# Interface mutations in a nanobody designed against a MarR family regulator

The target was a MarR family transcriptional regulator from Bacillota, possibly a single domain of it.

Target sequence: MNTELIKGADTISMFCRLNINMKKDLPIRSSEMGLLILINQSDKLVTPVIAADFFKVKKPMITAMVSNLIRQGYIDKIPSQEDKRSFSLHLTEKASQLVEDTFSEYMKTLELLRNKLGDLDFGKLIALLEKSNSILLEEKSNG

Starting nanobody, numbered sequentially along the chain: DVQLVESGGGLVQPGGSLRLSCAASESLSRIPYMAWYRQGPGEQRELVAVIYSSGSTAYADSVKGRFTISRDNAKNMVYLLMSNLRPEDTAVYYCNRKARTPWGQGTQVTVSS

In silico complex, binder last:
Amino acid sequence: MNTELIKGADTISMFCRLNINMKKDLPIRSSEMGLLILINQSDKLVTPVIAADFFKVKKPMITAMVSNLIRQGYIDKIPSQEDKRSFSLHLTEKASQLVEDTFSEYMKTLELLRNKLGDLDFGKLIALLEKSNSILLEEKSNG
Amino acid sequence: DVQLVESGGGLVQPGGSLRLSCAASESLSRIPYMAWYRQGPGEQRELVAVIYSSGSTAYADSVKGRFTISRDNAKNMVYLLMSNLRPEDTAVYYCNRKARTPWGQGTQVTVSS
Repeated sequence: MNTELIKGADTISMFCRLNINMKKDLPIRSSEMGLLILINQSDKLVTPVIAADFFKVKKPMITAMVSNLIRQGYIDKIPSQEDKRSFSLHLTEKASQLVEDTFSEYMKTLELLRNKLGDLDFGKLIALLEKSNSILLEEKSNG
Repeated sequence: DVQLVESGGGLVQPGGSLRLSCAASESLSRIPYMAWYRQGPGEQRELVAVIYSSGSTAYADSVKGRFTISRDNAKNMVYLLMSNLRPEDTAVYYCNRKARTPWGQGTQVTVSS
């Protein structure tokens, strides 16, 4: 029982380290990279409220991240048509290149796993991770 | 890899109108974000207008109310309708899906009296 949980913790930790080490020399924090990826992949306007909801964090944390990314030349703000205090977030050329390089490496890793595990086992892995994330999100809101 | 070709630029008098076109080699429905940028003489490239696959749009303050971005998914085209043009709108205009290199050739817009 405890041996199985210890193995699980070690396995998850190793998996995360292997994926993070693919781009360990990033010029920004991992959370900030996540925000750039969200902006890159979104099919809708991304506002600080939307980003805060997506990452399940408070808006002041997103505001600090946005300020840092603007200062470093990764994000532009465009004011809303109807509410000047509302704005959408957009990648600069600098950020777009960084995201494309980083995202491409993550996609290569996922494709390698799919090819080596096979479609069935890879699908099971992703499904279990989705289920696990849902459980953890629900427990966080109850705690 | 998506190829984007800009066209529709030209010489126009102040107050005039132009419609720029951006032809995409891939289905626009799979491209969540399309934008027009411009680069004036000696200036950095700046974001002008954005359209998302959802239909949402955003505009730089300098062009708001004068420019309209639109998309036609059936034709794989993105458009920028420019009205009430001013000399400061003179630039090479580019479309891009997320400010990625390499940029296309662009299309020149010249507004001169």

All structures and changes in binding described here were computed, not measured.

## The CDR1 and CDR2 face

Introducing Y52F in CDR2 left predicted binding intact. The tyrosine had rested against target D43, K44, L45 and H90, and phenylalanine kept all but H90. Binder S54 lost its hydrogen bond to the target D43 backbone and binder S56 left target L45, while binder K98 gained hydrogen bonds to the backbone of target I39 and S42. The hydroxyl appeared dispensable, but the mutation was not kept.

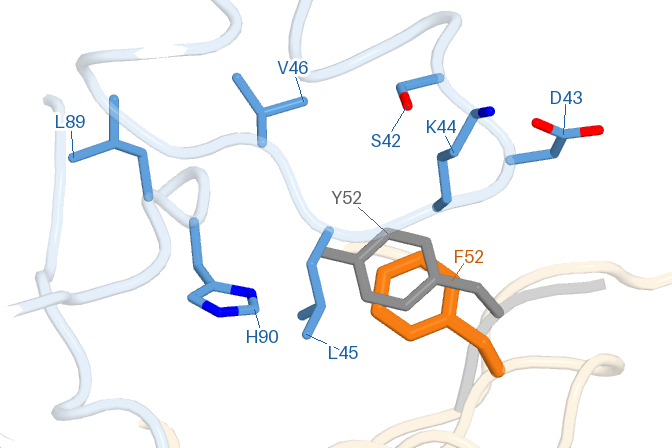
Y52F near target D43, K44, L45 and H90, with the old side chain in gray, the new one in orange and target residues in blue. Each close-up shows one of several predicted models, with close polar atoms joined by dashes; some don't hold up in repeat predictions, and the text doesn't count them.

When edited by S53G in CDR2, the binder was predicted to bind just as strongly. Serine had only grazed target D43, and glycine made no lasting contact, so this side chain probably contributed little. Binder S54 again lost its hydrogen bond, while binder K98 gained the same backbone bonds and binder R100 bonded to target N40. The starting design was retained.

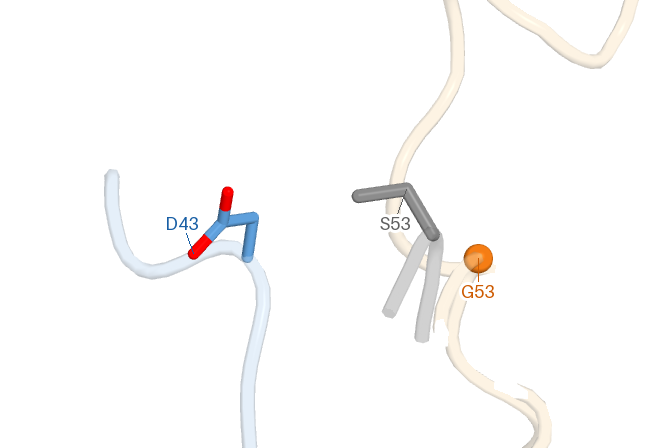
S53G beside target D43.

Against the starting design, S53K in CDR2 with A99P in CDR3 was predicted to leave binding essentially unchanged. Lysine lay against target D43 without forming a salt bridge. Alanine had touched target E93, whereas the proline ring also reached target L91, T92 and S96. These gains may have been offset elsewhere, as binder Y33 and S54 lost their hydrogen bonds and binder K98 drew away from target N40. Neither mutation was kept.

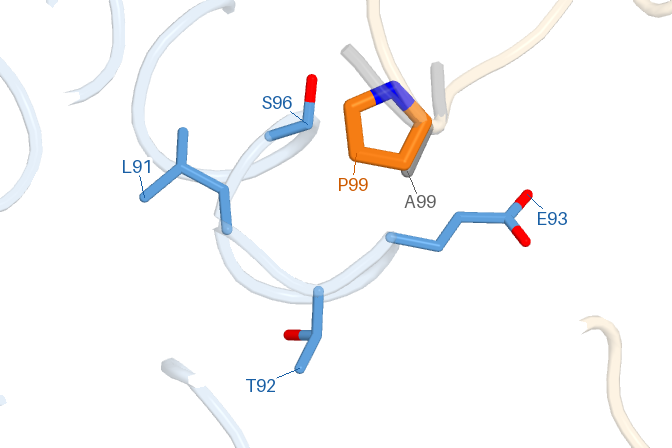
A99P among target L91, T92, E93 and S96.

Introduced together into CDR2, S53E and Y59P compromised the predicted affinity, and both were dropped. Serine had been near target D43 and tyrosine against target Q81, but the mutant could not be placed reliably. Glutamate might have been repelled by that aspartate, or proline, which lacks a backbone NH, might have disturbed the binder's strand. The two effects could not be separated.

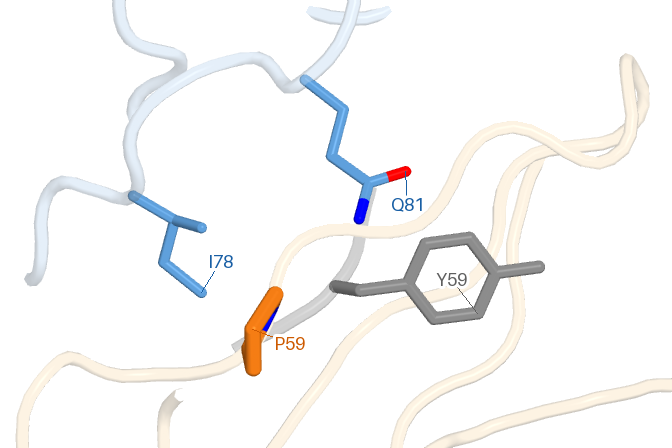
Y59P near target I78 and Q81.

With S54N and A58F in CDR2, the binder was predicted to bind more loosely, and the pair was discarded. Serine had hydrogen-bonded to the target D43 backbone, and alanine had lightly touched target L45, I78, S88 and H90. The mutant's position on the target was uncertain. A phenyl ring may have been too large for the space among those residues, although the asparagine could also have contributed.

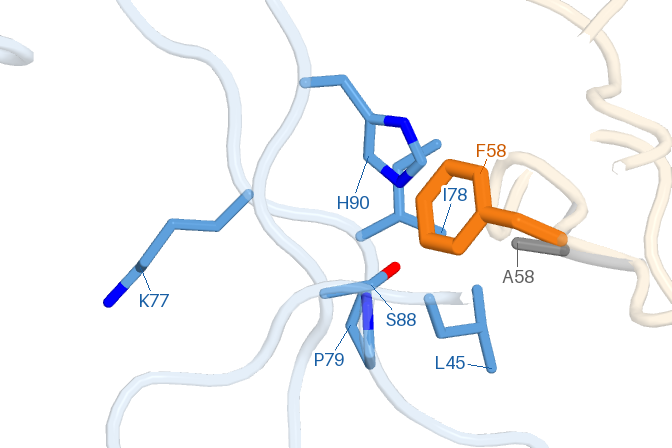
A58F, laid onto the earlier design's pose, among target L45, I78, S88 and H90.

Carrying P32L and Y33S in CDR1, the binder was predicted to bind worse than the starting design, which remained the best so far. Proline had lain against target D43, and tyrosine had hydrogen-bonded to target H90. No dependable binding geometry emerged. Leucine may have loosened the loop, and serine was probably too short to reach the histidine, but neither was tested alone.

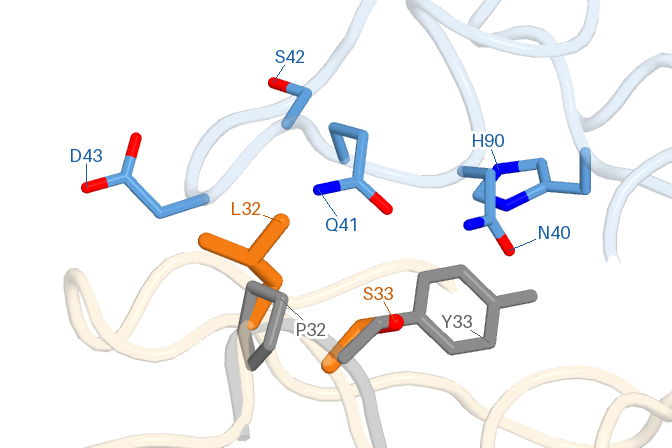
P32L and Y33S, laid onto the earlier design's pose, near target S42, D43 and H90.

## CDR3 and the neighbouring loops

Introducing T101R in CDR3 raised predicted binding, and this mutant became the best design so far. Threonine had hydrogen-bonded to target Q97, whereas the long, positively charged arginine formed a salt bridge with target E93. Binder K98 also gained hydrogen bonds to the backbone of target I39 and S42. Those bonds had appeared earlier without a net benefit, so the new charge pair was the likelier cause.

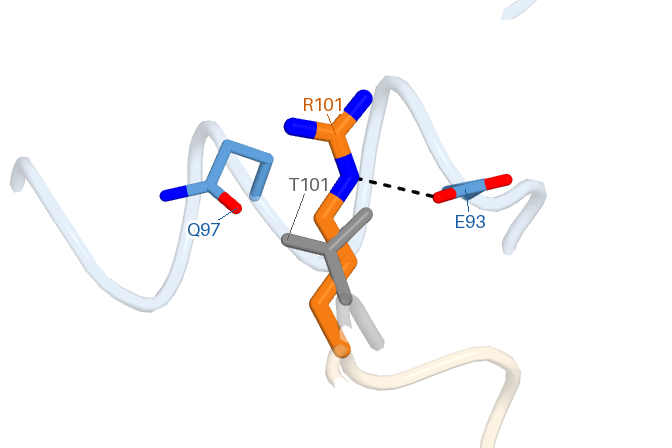
T101R beside target E93 and Q97.

When this design was edited by S56G in CDR2 and R101H in CDR3, it was expected to bind less strongly. Glycine gave up the serine's contact with target L45. Histidine still touched and hydrogen-bonded to target E93, but this shorter, mostly neutral side chain made no salt bridge. Either loss could have mattered, and S56 and R101 were retained.

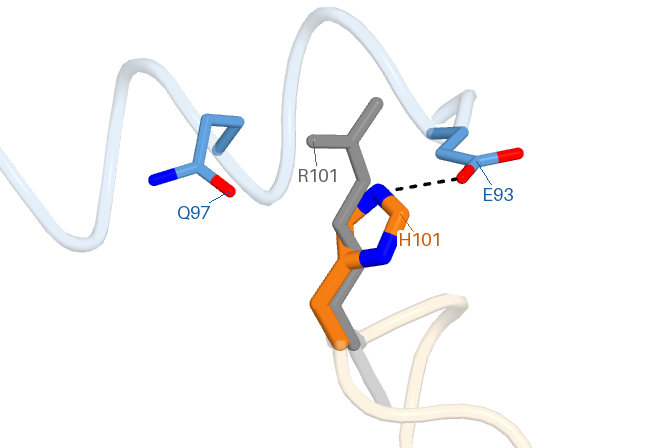
R101H beside target E93 and Q97.

Against the best design so far, Y33N in CDR1 was predicted to give a poorer binder and was not kept. Tyrosine had hydrogen-bonded to target H90, while asparagine only brushed target S42. Binder Y52 formed a hydrogen bond to the histidine instead, without making up the loss. This suggested that the reach and bulk of the ring at position 33 mattered, beyond polarity alone.

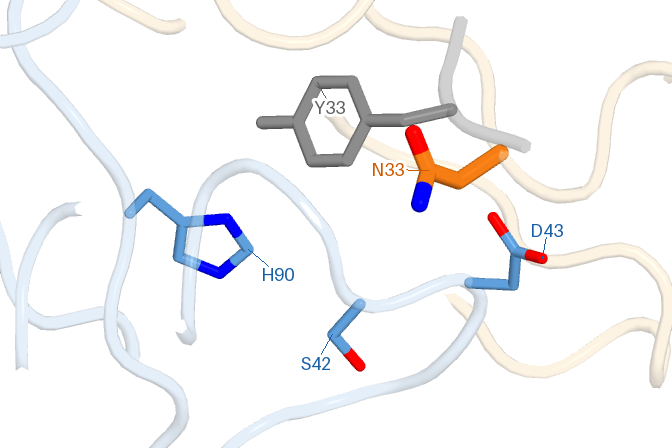
Y33N near target S42, D43 and H90.

Introduced into CDR3, R101I severely compromised the predicted affinity and was discarded. Arginine had paired with target E93, and the isoleucine mutant had no well-defined placement. A branched hydrocarbon can supply neither charge nor hydrogen bonds, which probably made it a poor match for the polar surface at target E93 and Q97.

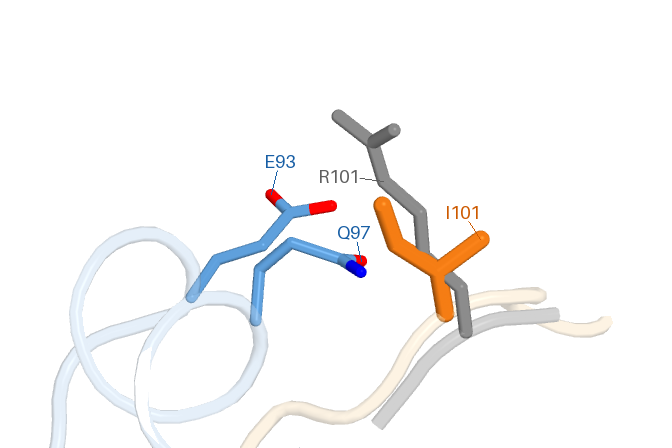
R101I beside target E93 and Q97.

With Y52F in CDR2, now on the T101R background, the binder was predicted to bind as before. Phenylalanine again kept target D43, K44 and L45 but lost H90, and binder S54 and S56 again lost their respective contacts with target D43 and L45. Removing the hydroxyl thus made little difference in either background, and the mutation was not carried forward.

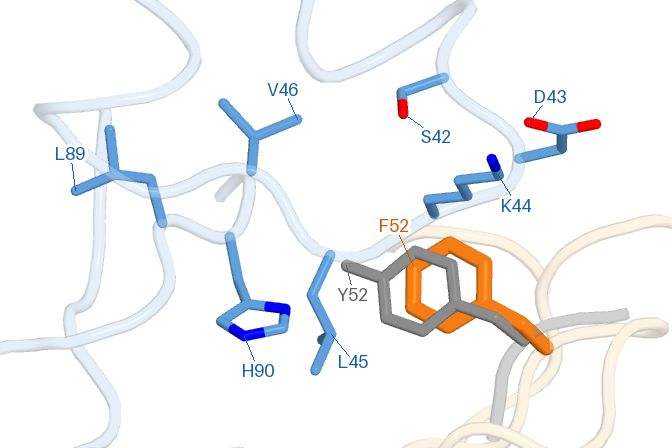
Y52F near target D43, K44, L45 and H90.

Carrying P32H in CDR1 and R100D in CDR3, the binder was predicted to bind far worse than the best design so far, and both were dropped. Proline had contacted target D43, and arginine had formed a salt bridge with target E100. The mutant's contacts could not be assigned with confidence. Aspartate facing a glutamate would plausibly turn attraction into repulsion, although losing the proline may also have altered CDR1.

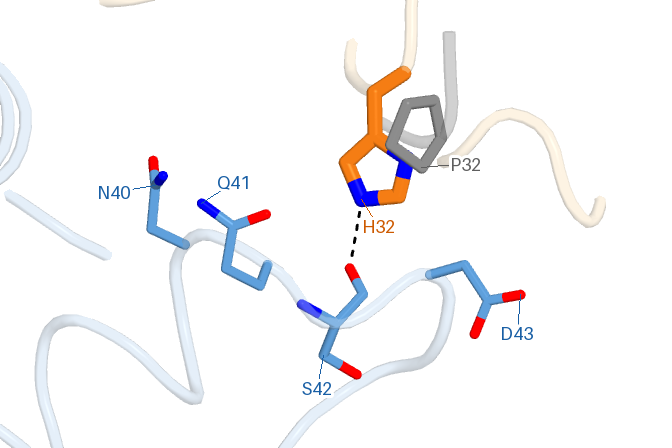
P32H near target N40, Q41, S42 and D43.

Introducing S54R in CDR2 and R101W in CDR3 sharply lowered predicted binding, and neither was kept. The original residues had made a hydrogen bond to the target D43 backbone and a salt bridge to target E93, respectively, and the mutant had no reliable position. An uncharged, bulky tryptophan might have fared like isoleucine, but arginine at position 54 could also have been crowded or repelled by target K44.

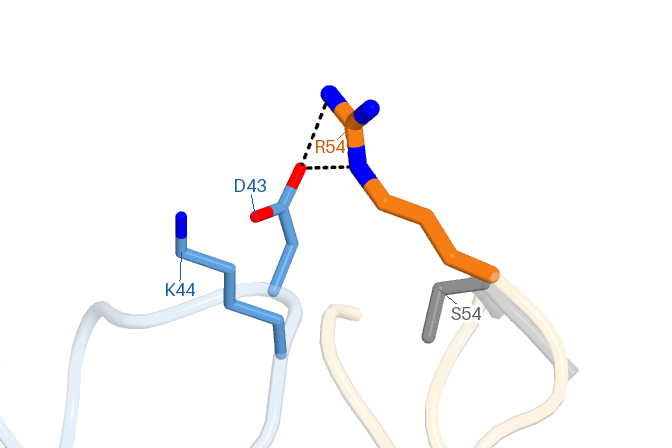
S54R beside target D43 and K44.

## The surface around target L45, H90 and L91

When edited by Y52T in CDR2, the binder was predicted to bind more strongly, and this became the best design so far. Tyrosine had spanned target D43, K44, L45 and H90, whereas threonine touched only L45, and binder S54 lost its hydrogen bond. However, binder Y33 now packed against target H90, and the backbone of binder A99 hydrogen-bonded to target S96. Since phenylalanine had changed little, removing the ring may have let the rest of the interface settle more closely.

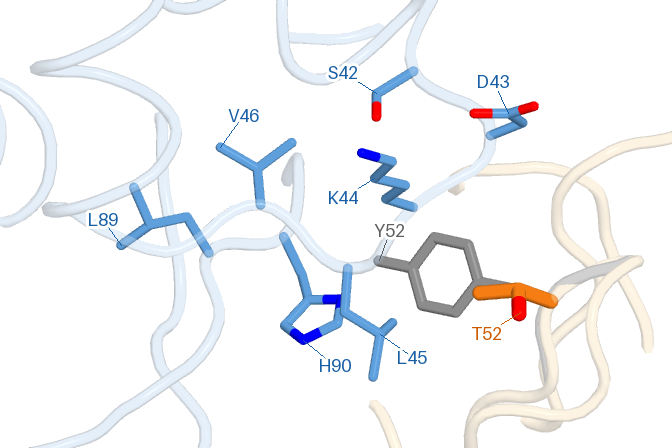
Y52T near target D43, K44, L45 and H90.

Against this design, A99H in CDR3 was predicted to give a much poorer binder, so alanine was retained. Alanine had touched target E93 and bonded through its backbone to target S96. Histidine lost that bond, but bonded to the target L91 backbone and contacted target T92 and E93. Binder Y59 gained contact with target Q81, while binder R101 and W103 no longer packed against target E93. The imidazole may have wedged CDR3 away from the helix, which the compact proline had apparently not done.

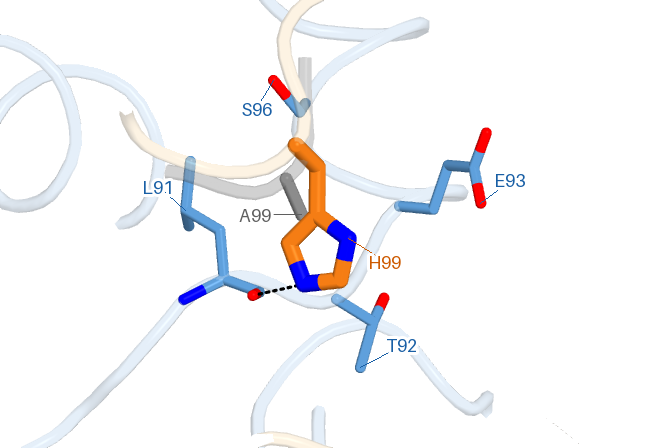
A99H among target L91, T92, E93 and S96.

Introduced into CDR2, Y59D conserved the predicted affinity. Tyrosine by now only skimmed target I78. Aspartate hydrogen-bonded to target Q81, and binder framework residue D61 came against target P79. A hydrogen bond at the edge of an interface competes with water, which might explain the lack of benefit. The mutation was not kept.

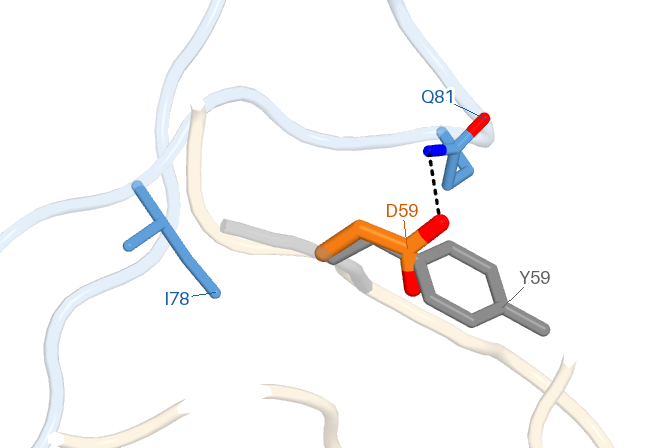
Y59D near target I78 and Q81.

With V50Q in CDR2, the binder was predicted to bind far more loosely, and valine was retained. It had packed against target H90, and the glutamine mutant could not be positioned with confidence. A longer, polar side chain probably fitted poorly beside target L45, I78 and H90, where its amide might have been buried without partners.

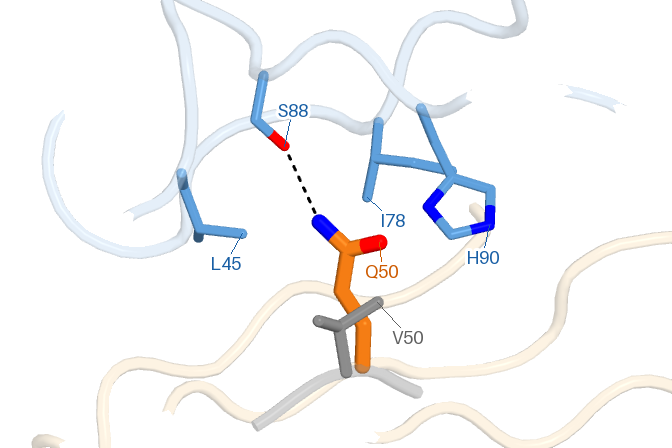
V50Q among target L45, I78, S88 and H90.

Carrying S56E in CDR2 and K98N in CDR3, the binder was predicted to bind better than the best design so far, and both were kept. Serine had touched target L45, and the longer glutamate lay along both K44 and L45 and hydrogen-bonded to the L45 backbone. The nearby lysine charge may have suited it, though no salt bridge was seen.

At position 98, asparagine gave up the lysine's bonds to the backbone of target I39 and S42, kept those to target N40 and S96, and gained contact with target L91. Binder T52 now touched target D43 and K44 and bonded to the D43 backbone, while binder A99 lost its bond to target S96. The gain could not be assigned to either mutation alone.

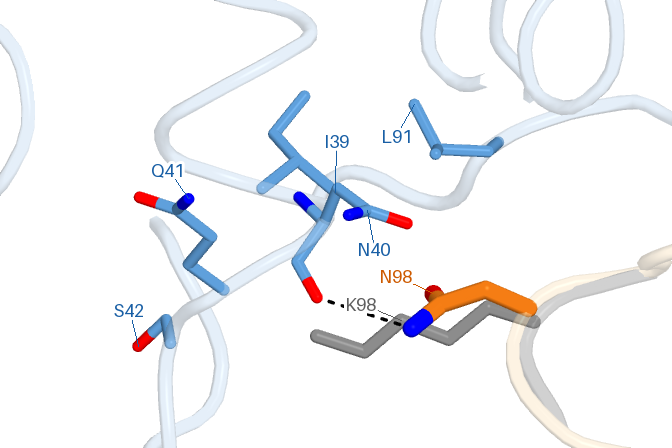
K98N near target I39, N40, S42 and L91.

## The final interface

The best design overall carried Y52T, S56E, K98N and T101R. It had a confidently modelled interface and was predicted to bind far better than the starting nanobody.

Final sequence: DVQLVESGGGLVQPGGSLRLSCAASESLSRIPYMAWYRQGPGEQRELVAVITSSGETAYADSVKGRFTISRDNAKNMVYLLMSNLRPEDTAVYYCNRNARRPWGQGTQVTVSS

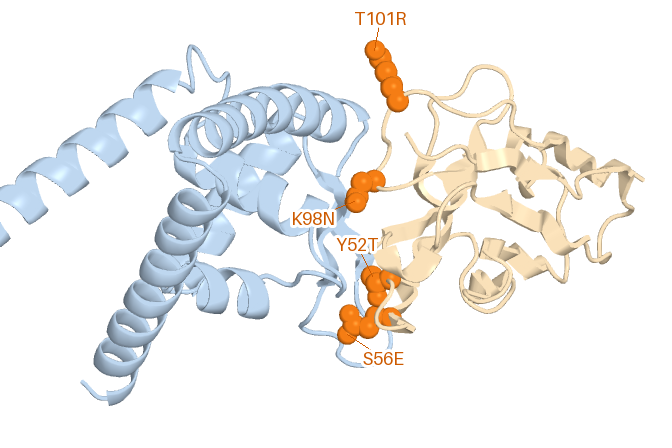
The final complex, with the target in pale blue, the binder in pale orange and side chains that differ from the start as orange spheres.

At the target's acidic helix, the predictions favored positive charge. Binder R101 and framework R45 paired with target E93, which binder W103 also engaged, and binder R100 paired with target E100. Mutants with a hydrophobic residue at binder position 101, an acid at 100 or a histidine at 99 fared much worse, although only R101I and A99H were tested alone.

Around target H90 and I78, the predictions favored an aromatic Y33 and a compact, nonpolar V50 on the binder, alongside its L47 and small A58. Shortening Y33 or placing glutamine at 50 was disfavored. Along the target D43–L45 loop, they favored a small threonine over a ring at binder position 52. Glutamate at binder position 56 and asparagine at 98, both bonding to target backbone, were favored as a pair.

Binder P32 and S54 were replaced only in double mutants, all of which fared worse, so their individual importance remained uncertain. Glycine at binder position 53 and aspartate at 59 were tolerated without gain. Overall, the predictions favored complementary charge and well-fitted side chains over simply adding contacts.